Q: What surface of the target does the binder cover?

A: A mostly helical patch on a Rap1a/Tai family immunity protein from Erythrobacteraceae, where charged and hydrophobic side chains lie beside a loop. The binder is a nanobody. Every structure and outcome here is a computed prediction, untested by experiment.

Q: The target sequence is: MAVAQSTHTEPSFATAGDVLRTCRAESGSVNALICNGYIRGILRRDDLARWMNPTSAYVCEMPEGVTIGQILAVAVKYIDERPENWHFEGTSVALHGIKYAFCTAPSPQVELGD

The starting nanobody, numbered sequentially rather than by an antibody scheme, is: QVQLQESGGGLVQAGGSLRLSCAASGQTSSIYLMGWFRQAPGKEREFVALIVWSDGSTYYADSVQGRFTISRDNAETTVYLQMNSLKPEDTAVYYCAARSRYSRDSFTRKDYWGQGTQVTVSS

This is the structural model for those sequences.
């Protein structure tokens, strides 16, 4: 019996490595659509927590002008750069990457000679 | 742009009931959360109840769980707060709130607030 090899990565968000593999999908693919929904979902849950009690949220309010696509790119980059974290729970690492990028730094300003 | 109009506040004896209403108008199709907050004199505004618009899931503050019920009317984009077994500690200005969905072009969210309605519970 011949086993056909799939050309699609099975979507998964169980580990950070799974998030990385799923969210590297080609634009317009099923996995890309699923990954956009994943990011919306984890941020929506964080928003609900913040509404109920601000100290219960893990990430901050996102800055003005930030897009879902940008947030996804930030999460993927954070995970991709840190293979030592690929075995950890995926949503936790993704949210930490988003927090690291947007919630701990002052508003960026471009100034020469400072 | 969303406008929220509360109604139904008033004076009630302890143990009594009130029903608050909040009607949303304007660009309501982007709303994904609606809920109620309250603020007693000298205290910070606190969460009371919320409803997730897509699936009707409800969440309550511990202090009102089992006594208050949030509900909705999808056709009118209206939420209600049924407040039973009221206590003097429930005395506050009650605010309706709504939050819009994320945009694919921007992660900008917009919170909308009503002007508040006074609820006073006498002992």
């Amino acid at each position: 019996m011949a086993v056909a090899q799939s050309t699609h990565t099975e979507p998964s968000f169980a580990t950070a490595g799974d998030v990385l593999r799923t969210c590297r999908a080609e634009s317009g693919s099923v996995n890309a659509l699923i990954c956009n929904g994943y990011i919306r979902g984890i941020l929506r849950r964080d928003d609900l927590a913040r509404w109920m009690n601000p100290t219960s949220a893990y990430v901050c309010e996102m800055p003005e002008g930030v897009t879902i696509g940008q947030i996804l790119a930030v999460a993927v980059k954070y995970i991709d750069e840190r293979p030592e974290n690929w075995h950890f729970e995926g949503t936790s690492v993704a949210l930490h990457g988003i927090k690291y990028a947007f919630c701990t730094a002052p508003s960026p300003q471009v100034e020469l000679g400072d | 742009q969303v406008q929220l109009q509360e109604s139904g506040g008033g004076l009630v004896q302890a143990g009594g009931s009130l029903r608050l209403s909040c009607a949303a108008s304007g660009q309501t199709s982007s709303i994904y959360l609606m809920g109620w907050f309250r603020q007693a004199p000298g205290k910070e505004r606190e969460f009371v109840a919320l409803i997730v618009w897509s699936d009707g899931s409800t969440y309550y503050a511990d202090s009102v769980q089992g006594r208050f019920t949030i509900s909705r009317d999808n056709a009118e984009t209206t939420v209600y707060l049924q407040m039973n077994s009221l206590k003097p500690e429930d005395t506050a200005v009650y605010y309706c709130a709504a939050r819009s969905r994320y945009s694919r072009d921007s992660f900008t969210r917009k919170d909308y607030w009503g002007q508040g309605t006074q609820v006073t519970v006498s002992s």

The first mutant is Tyr32Trp/Ser106Thr. In CDR1, Tyr32 lies against target Arg44 and hydrogen-bonds to target Asp47; in CDR3, Ser106 grazes the target's loop. Is it predicted to be at least as good as the start?

A: Yes, it roughly matches it, so the start remains the running best. Trp32 reaches target Leu48 but lacks the hydrogen bond, perhaps an even trade. Thr106 stays peripheral.

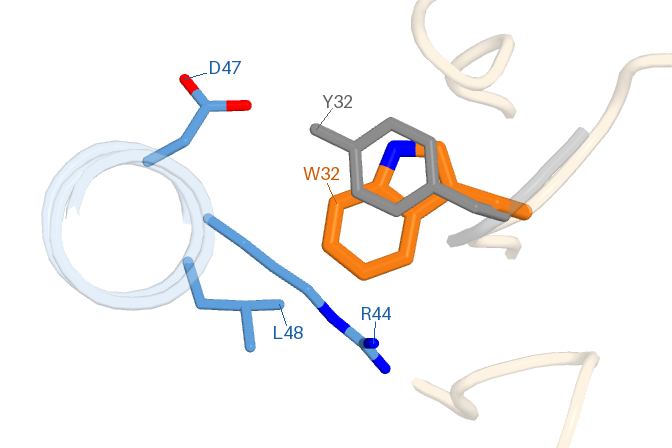
Tyr32Trp with target Arg44, Asp47 and Leu48; close-ups show old side chains in gray, new ones in orange and target residues in blue. In every panel, a dashed line is a polar contact in that particular model; the text follows the consensus of the predictions, so the two can differ.

Q: Gly35 in CDR1 and Arg104 in CDR3 only skim the target. Arg99 in CDR3 forms salt bridges with target Asp47 and Glu61 and rests on target Trp51. Does Gly35Pro/Arg99Tyr/Arg104Lys improve predicted binding?

A: No, it makes it far worse, and no reliable pose emerges. Tyrosine cannot form those salt bridges, though proline may also distort the fold.

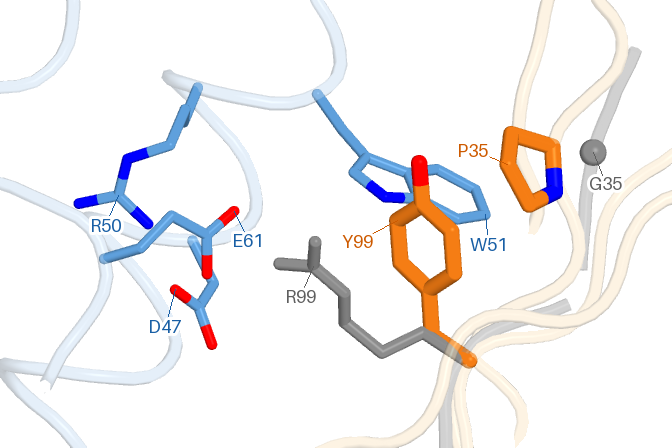
Arg99Tyr and Gly35Pro laid onto the earlier pose, with target Asp47, Arg50, Trp51 and Glu61.

Q: Next is Ser106Thr/Arg109Tyr. Ser106 grazes the target's loop, and Arg109 in CDR3 forms a salt bridge with target Asp47. Does predicted binding rise?

A: Yes, it rises, and this becomes the running best. Thr106 settles against target Val66, and Tyr109 against target Asp47. Binder Asp55 and Asp105 gain salt bridges with target Arg44 and Arg40, respectively. Arg99 already pairs with that aspartate, so a second arginine may be dispensable.

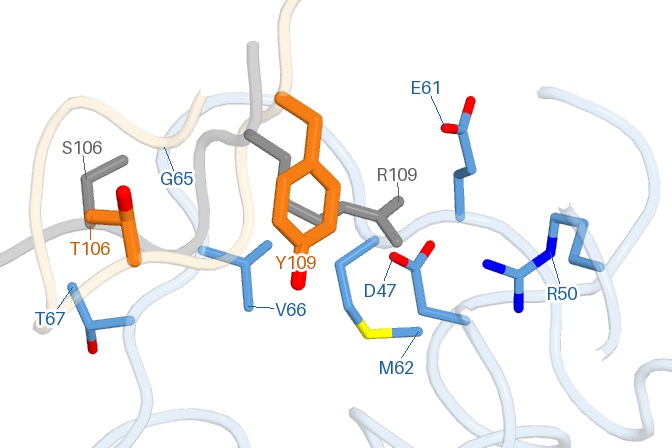
Ser106Thr and Arg109Tyr with target residues including Asp47 and Val66.

Q: Leu33 in CDR1 touches target Leu48 and Trp51, and Tyr59 in CDR2 touches target Leu48 and Met52. Phe107 in CDR3 sits among target Leu43, Met62, Ile68 and Ile71. Is Leu33Arg/Tyr59Asp/Phe107His likely to hurt the interaction?

A: Yes, badly: the prediction finds no dependable pose. Putting two charges against the hydrophobic patch is a plausible cause, but the three edits cannot be separated.

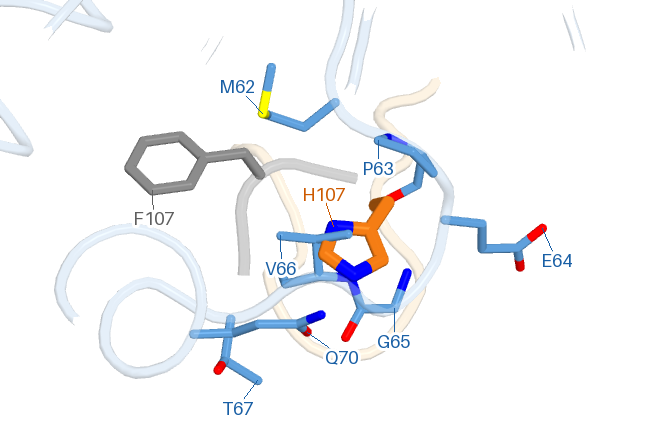
Phe107His laid onto the earlier pose, with target residues including Met62 and Val66.

Q: Tyr32 hydrogen-bonds to target Asp47, Tyr59 covers target Leu48 and Met52, and Thr106 meets target Val66. Is Tyr32Phe/Tyr59Glu/Thr106Asp expected to equal the running best?

A: No, it falls far short, with its placement uncertain. Phenylalanine lacks the bonding hydroxyl, and both acids replace residues that touch nonpolar side chains; any of these could contribute.

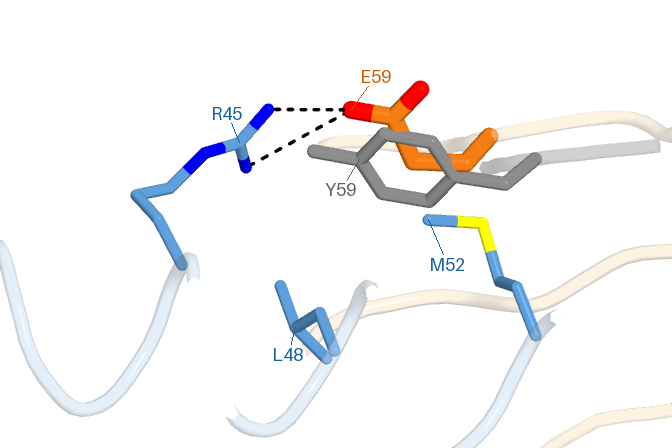
Tyr59Glu with target Arg45, Leu48 and Met52.

Q: Thr106 lies against target Val66, and Tyr109 against target Asp47. Does Thr106Asp/Tyr109Arg improve modelled binding?

A: No, it makes it worse. Arg109 regains its salt bridge, but Asp106 hardly reaches the valine, binder Asp55 loses target Arg44, and binder Arg101 comes near that same positive charge. The restored bridge apparently cannot offset these changes.

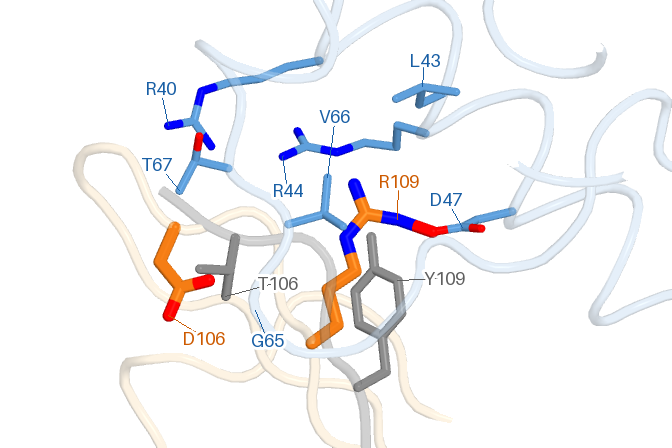
Tyr109Arg and Thr106Asp with target residues including Arg44, Asp47 and Val66.

Q: Asp55 in CDR2 pairs with target Arg44, and Arg99 with target Asp47 and Glu61. Does computed binding rise after Asp55Gly/Arg99Asp?

A: No, it falls steeply, leaving no trustworthy pose. Both edits remove salt bridges, and Asp99 would face two acids that probably repel it.

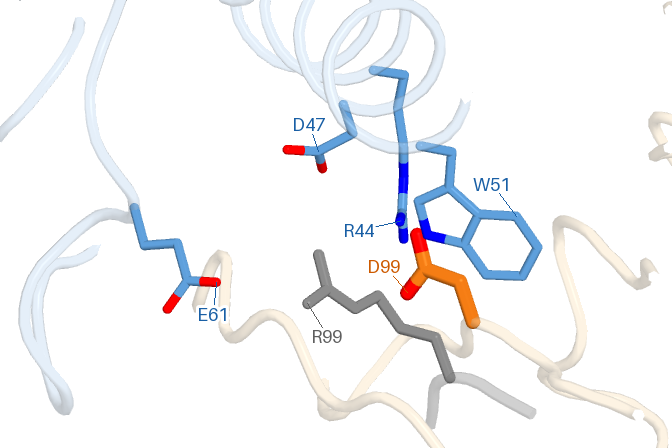
Arg99Asp with target Arg44, Asp47, Trp51 and Glu61.

Q: Leu50 in CDR2 touches target Trp51 and Met52, and Tyr109 touches target Asp47. Is Leu50Ile/Tyr109Trp likely to hurt?

A: Yes, predicted binding is worse. Ile50 trades target Met52 for Leu48, Trp109 only brushes the aspartate, and binder Asp105 loses its salt bridge. The larger ring may fit poorly, though the isoleucine could share the blame.

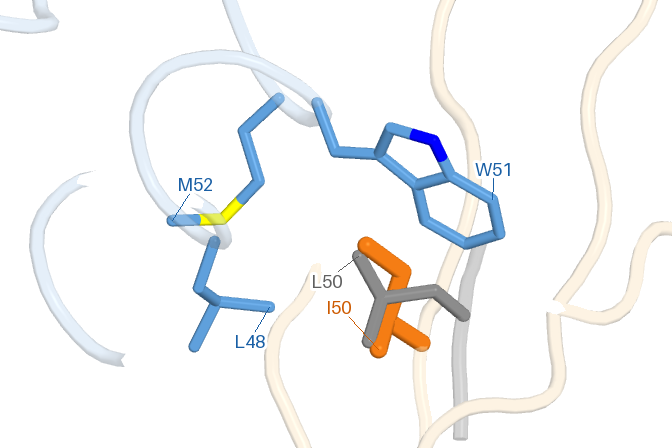
Leu50Ile with target Leu48, Trp51 and Met52.

Q: Tyr32 hydrogen-bonds to target Asp47, and Leu50 touches target Trp51 and Met52. Is Tyr32Trp/Leu50Val predicted to hold level with the running best?

A: Yes, it surpasses it and takes its place, although binder Asp55 loses its salt bridge. This time Trp32 keeps the hydrogen bond while spreading over target Arg44, Asp47 and Leu48. Val50 retains leucine's contacts with less bulk. Tryptophan brought no net gain in the first mutant, so its surroundings may matter.

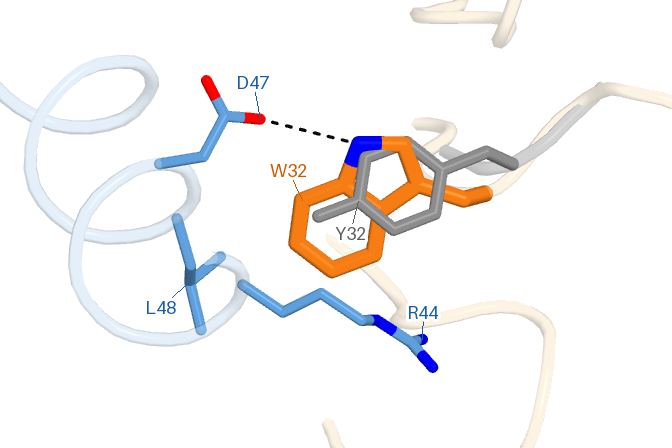
Tyr32Trp with target Arg44, Asp47 and Leu48.

Q: In CDR3, Arg101 sits near target Arg44, Tyr102 has no consistent contact, and Phe107 touches target Arg40, Leu43, Met62, Ile68 and Ile71. Does Arg101Ser/Tyr102Leu/Phe107Asp improve predicted binding?

A: Yes, and it becomes the running best. Ser101 and binder Tyr109 now hydrogen-bond to target Arg44. Leu102 makes no lasting contact, Asp107 keeps only target Leu43, and binder Asp105 loses its salt bridge. Less positive charge near the target's arginines may help, but the contacts do not explain why losing the ring is tolerated.

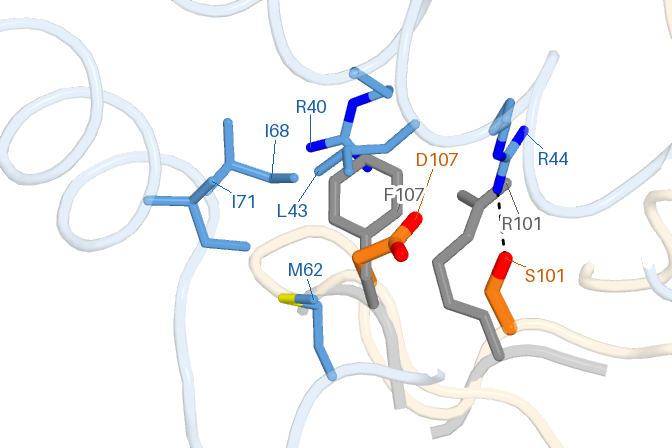
Phe107Asp and Arg101Ser with target residues including Arg40, Leu43 and Arg44.

Q: Arg99 bridges target Asp47 and Glu61, and Thr106 meets target Val66. Does modelled binding rise after Arg99Val/Thr106Met?

A: No, it falls sharply, and the binder shifts. Val99 keeps only target Trp51, while Met106 grazes target Thr67. The lost salt bridges probably help hold the original orientation.

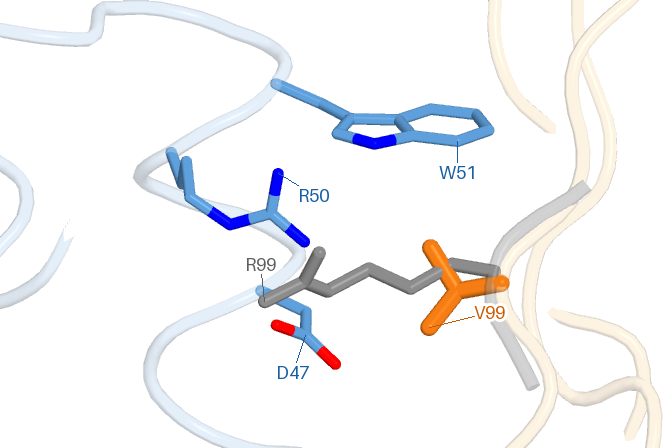
Arg99Val with target Asp47, Arg50 and Trp51, the old binder laid onto the new pose.

Q: Arg99 and Thr106 have those same partners, and Thr108 in CDR3 skims target Met62, Pro63 and Glu64. Is Arg99Phe/Thr106Ile/Thr108Asn likely to hurt?

A: Yes, severely, and no convincing pose is predicted. A ring could lie against target Trp51 but cannot balance the acids. Each replacement of Arg99 fares badly, though always alongside other edits.

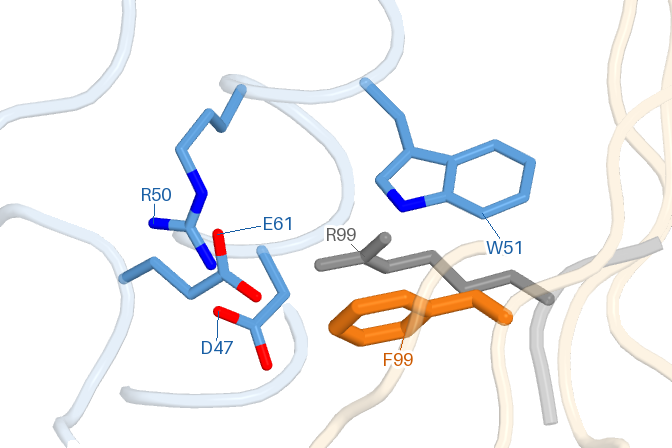
Arg99Phe with target Asp47, Arg50, Trp51 and Glu61.

Q: Asp107 touches target Leu43, while Tyr109 hydrogen-bonds to target Arg44 and rests on target Asp47. Is Asp107Phe/Tyr109Arg expected to equal the running best?

A: No, it falls far short. Phe107 makes broad contacts and Arg109 pairs with target Glu61, but binder Trp32 loses its hydrogen bond and its hold on target Leu48, and binder Val50 loses target Met52. Gains near the loop seem to come at the expense of the helical patch.

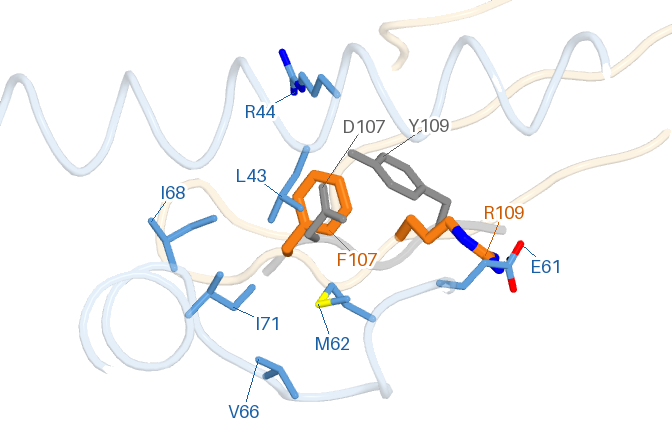
Asp107Phe and Tyr109Arg with target residues including Leu43, Arg44, Glu61 and Met62.

Q: Asp107 touches target Leu43, and Asp111 in CDR3 skims target Trp51. Does Asp107Ser/Asp111Glu improve computed binding?

A: No, it makes it worse. Glu111 hydrogen-bonds to the tryptophan, but Ser107 makes only glancing contacts and binder Tyr109 loses its hydrogen bond. Binder Arg104 nears target Arg40, so the removed acid may have been tempering that positive region.

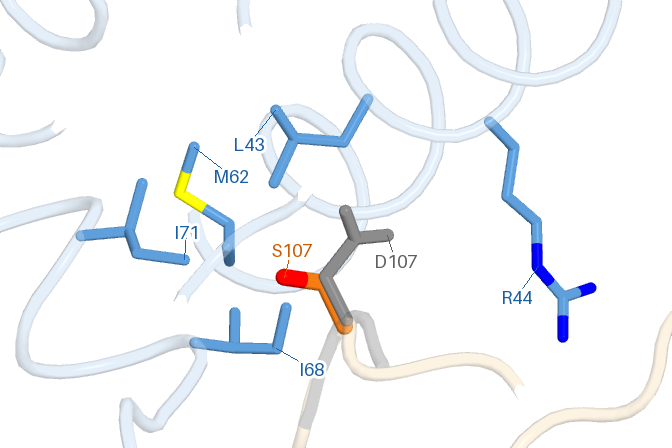
Asp107Ser with target Leu43, Arg44, Met62, Ile68 and Ile71.

Q: Trp32 spans target Arg44, Asp47 and Leu48; Val50 touches target Leu48, Trp51 and Met52; Ser101 hydrogen-bonds to target Arg44. Does predicted binding rise after Trp32Tyr/Val50Leu/Ser101Arg?

A: No, it drops a long way. Tyr32 and Leu50 both miss target Leu48, Arg101 sits near target Arg40, and binder Tyr109 loses both partners. Thinner packing and charge repulsion are plausible causes.

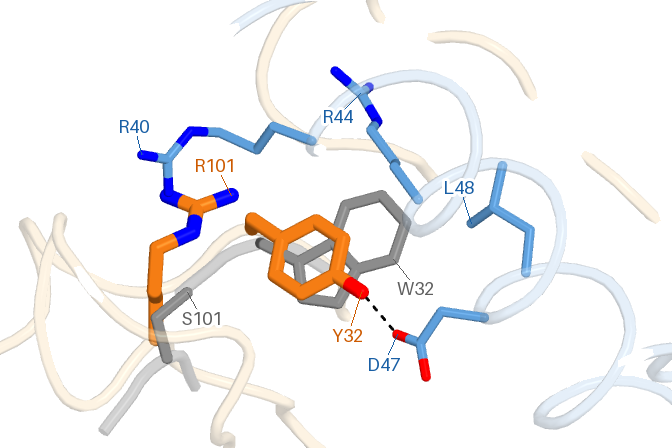
Trp32Tyr and Ser101Arg with target Arg40, Arg44, Asp47 and Leu48.

Q: Val50 nestles against target Leu48, Trp51 and Met52, and Thr108 skims the target's loop. Is Val50Glu/Thr108Val likely to hurt?

A: Yes, greatly, with no reliable pose predicted. Burying a charge in that hydrophobic patch is the likelier cause.

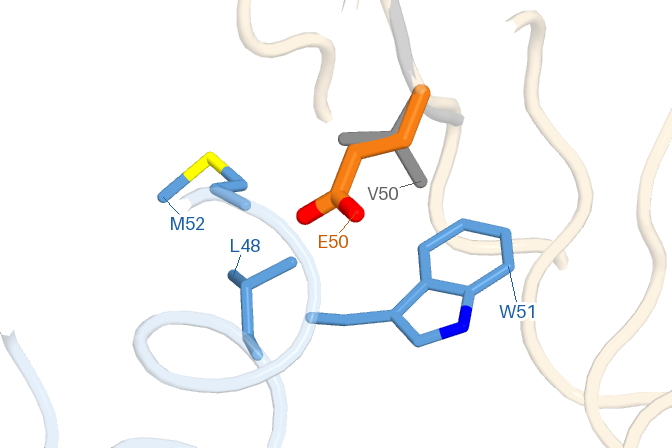
Val50Glu laid onto the earlier pose, with target Leu48, Trp51 and Met52.

Q: Val50 has those same neighbors, and Ser100 in CDR3 has no regular contact. Is Val50Thr/Ser100Val predicted to be at least as good as the running best?

A: Yes, it surpasses it and is carried forward. Thr50 rests on target Trp51 and hydrogen-bonds to it, although binder Trp32 loses some packing and binder Ser101 its hydrogen bond. Threonine adds a hydroxyl to valine's shape, which may suit this spot. Val100 has no steady partner, so the contacts cannot reveal its share.

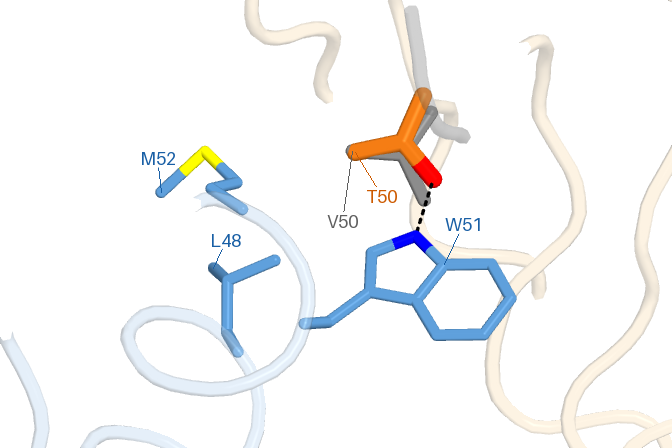
Val50Thr with target Leu48, Trp51 and Met52.

Q: Trp32 and Tyr109 both engage target Arg44 and Asp47, and Val52 in CDR2 touches target Leu48. Does Trp32Lys/Val52Thr/Tyr109Glu improve predicted binding?

A: No, it makes it far worse. Lys32 and Thr52 make no lasting contact, and Glu109 sits near the like-charged target Asp47. Losing both rings probably compounds that repulsion.

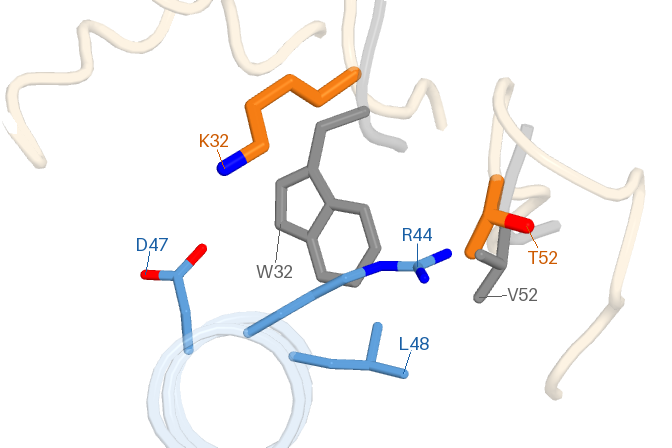
Trp32Lys and Val52Thr with target Arg44, Asp47 and Leu48.

Q: Which design is best overall?

A: The one carrying Tyr32Trp/Leu50Thr/Ser100Val/Arg101Ser/Tyr102Leu/Ser106Thr/Phe107Asp/Arg109Tyr. It is predicted to bind far better than the start, with a confidently modelled interface.

Its sequence is: QVQLQESGGGLVQAGGSLRLSCAASGQTSSIWLMGWFRQAPGKEREFVATIVWSDGSTYYADSVQGRFTISRDNAETTVYLQMNSLKPEDTAVYYCAARVSLSRDTDTYKDYWGQGTQVTVSS

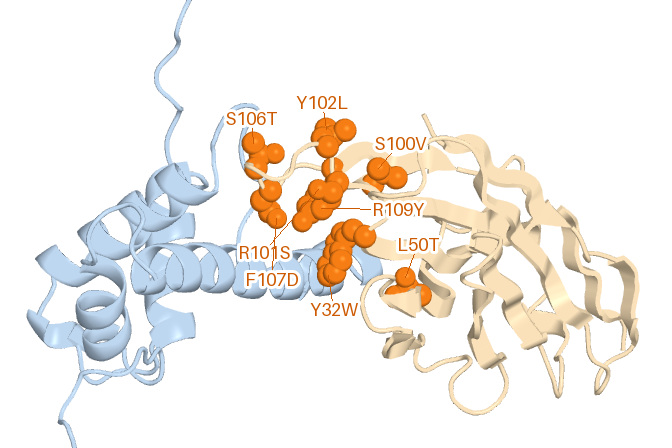
The final complex, with the target pale blue, the binder pale orange and side chains that differ from the start as orange spheres.

Q: What does this target want from a binder?

A: The predictions favor covering target Leu48, Trp51 and Met52 with uncharged side chains: binder Leu33, Val52, Tyr59 and Ala97, plus framework Phe37 and Phe47. At binder position 50 they favor small valine or threonine, the latter hydrogen-bonding to target Trp51.

They also favor binder Arg99 bridging target Asp47 and Glu61, with hydrogen-bonding rings, Trp32 and Tyr109, engaging target Arg44 and Asp47. Near the target's arginines, binder Ser101 and Asp107 fare well, while the backbone of binder Arg104 and Asp105 bonds to target Arg40 and Ile68, respectively.

They disfavor replacing Arg99, charging the hydrophobic contacts at binder positions 33, 50 and 59, returning arginine to 101, and putting either charge at 109. Since the edits come in groups, these preferences are inferences, and more contacts at one position need not mean better predicted binding.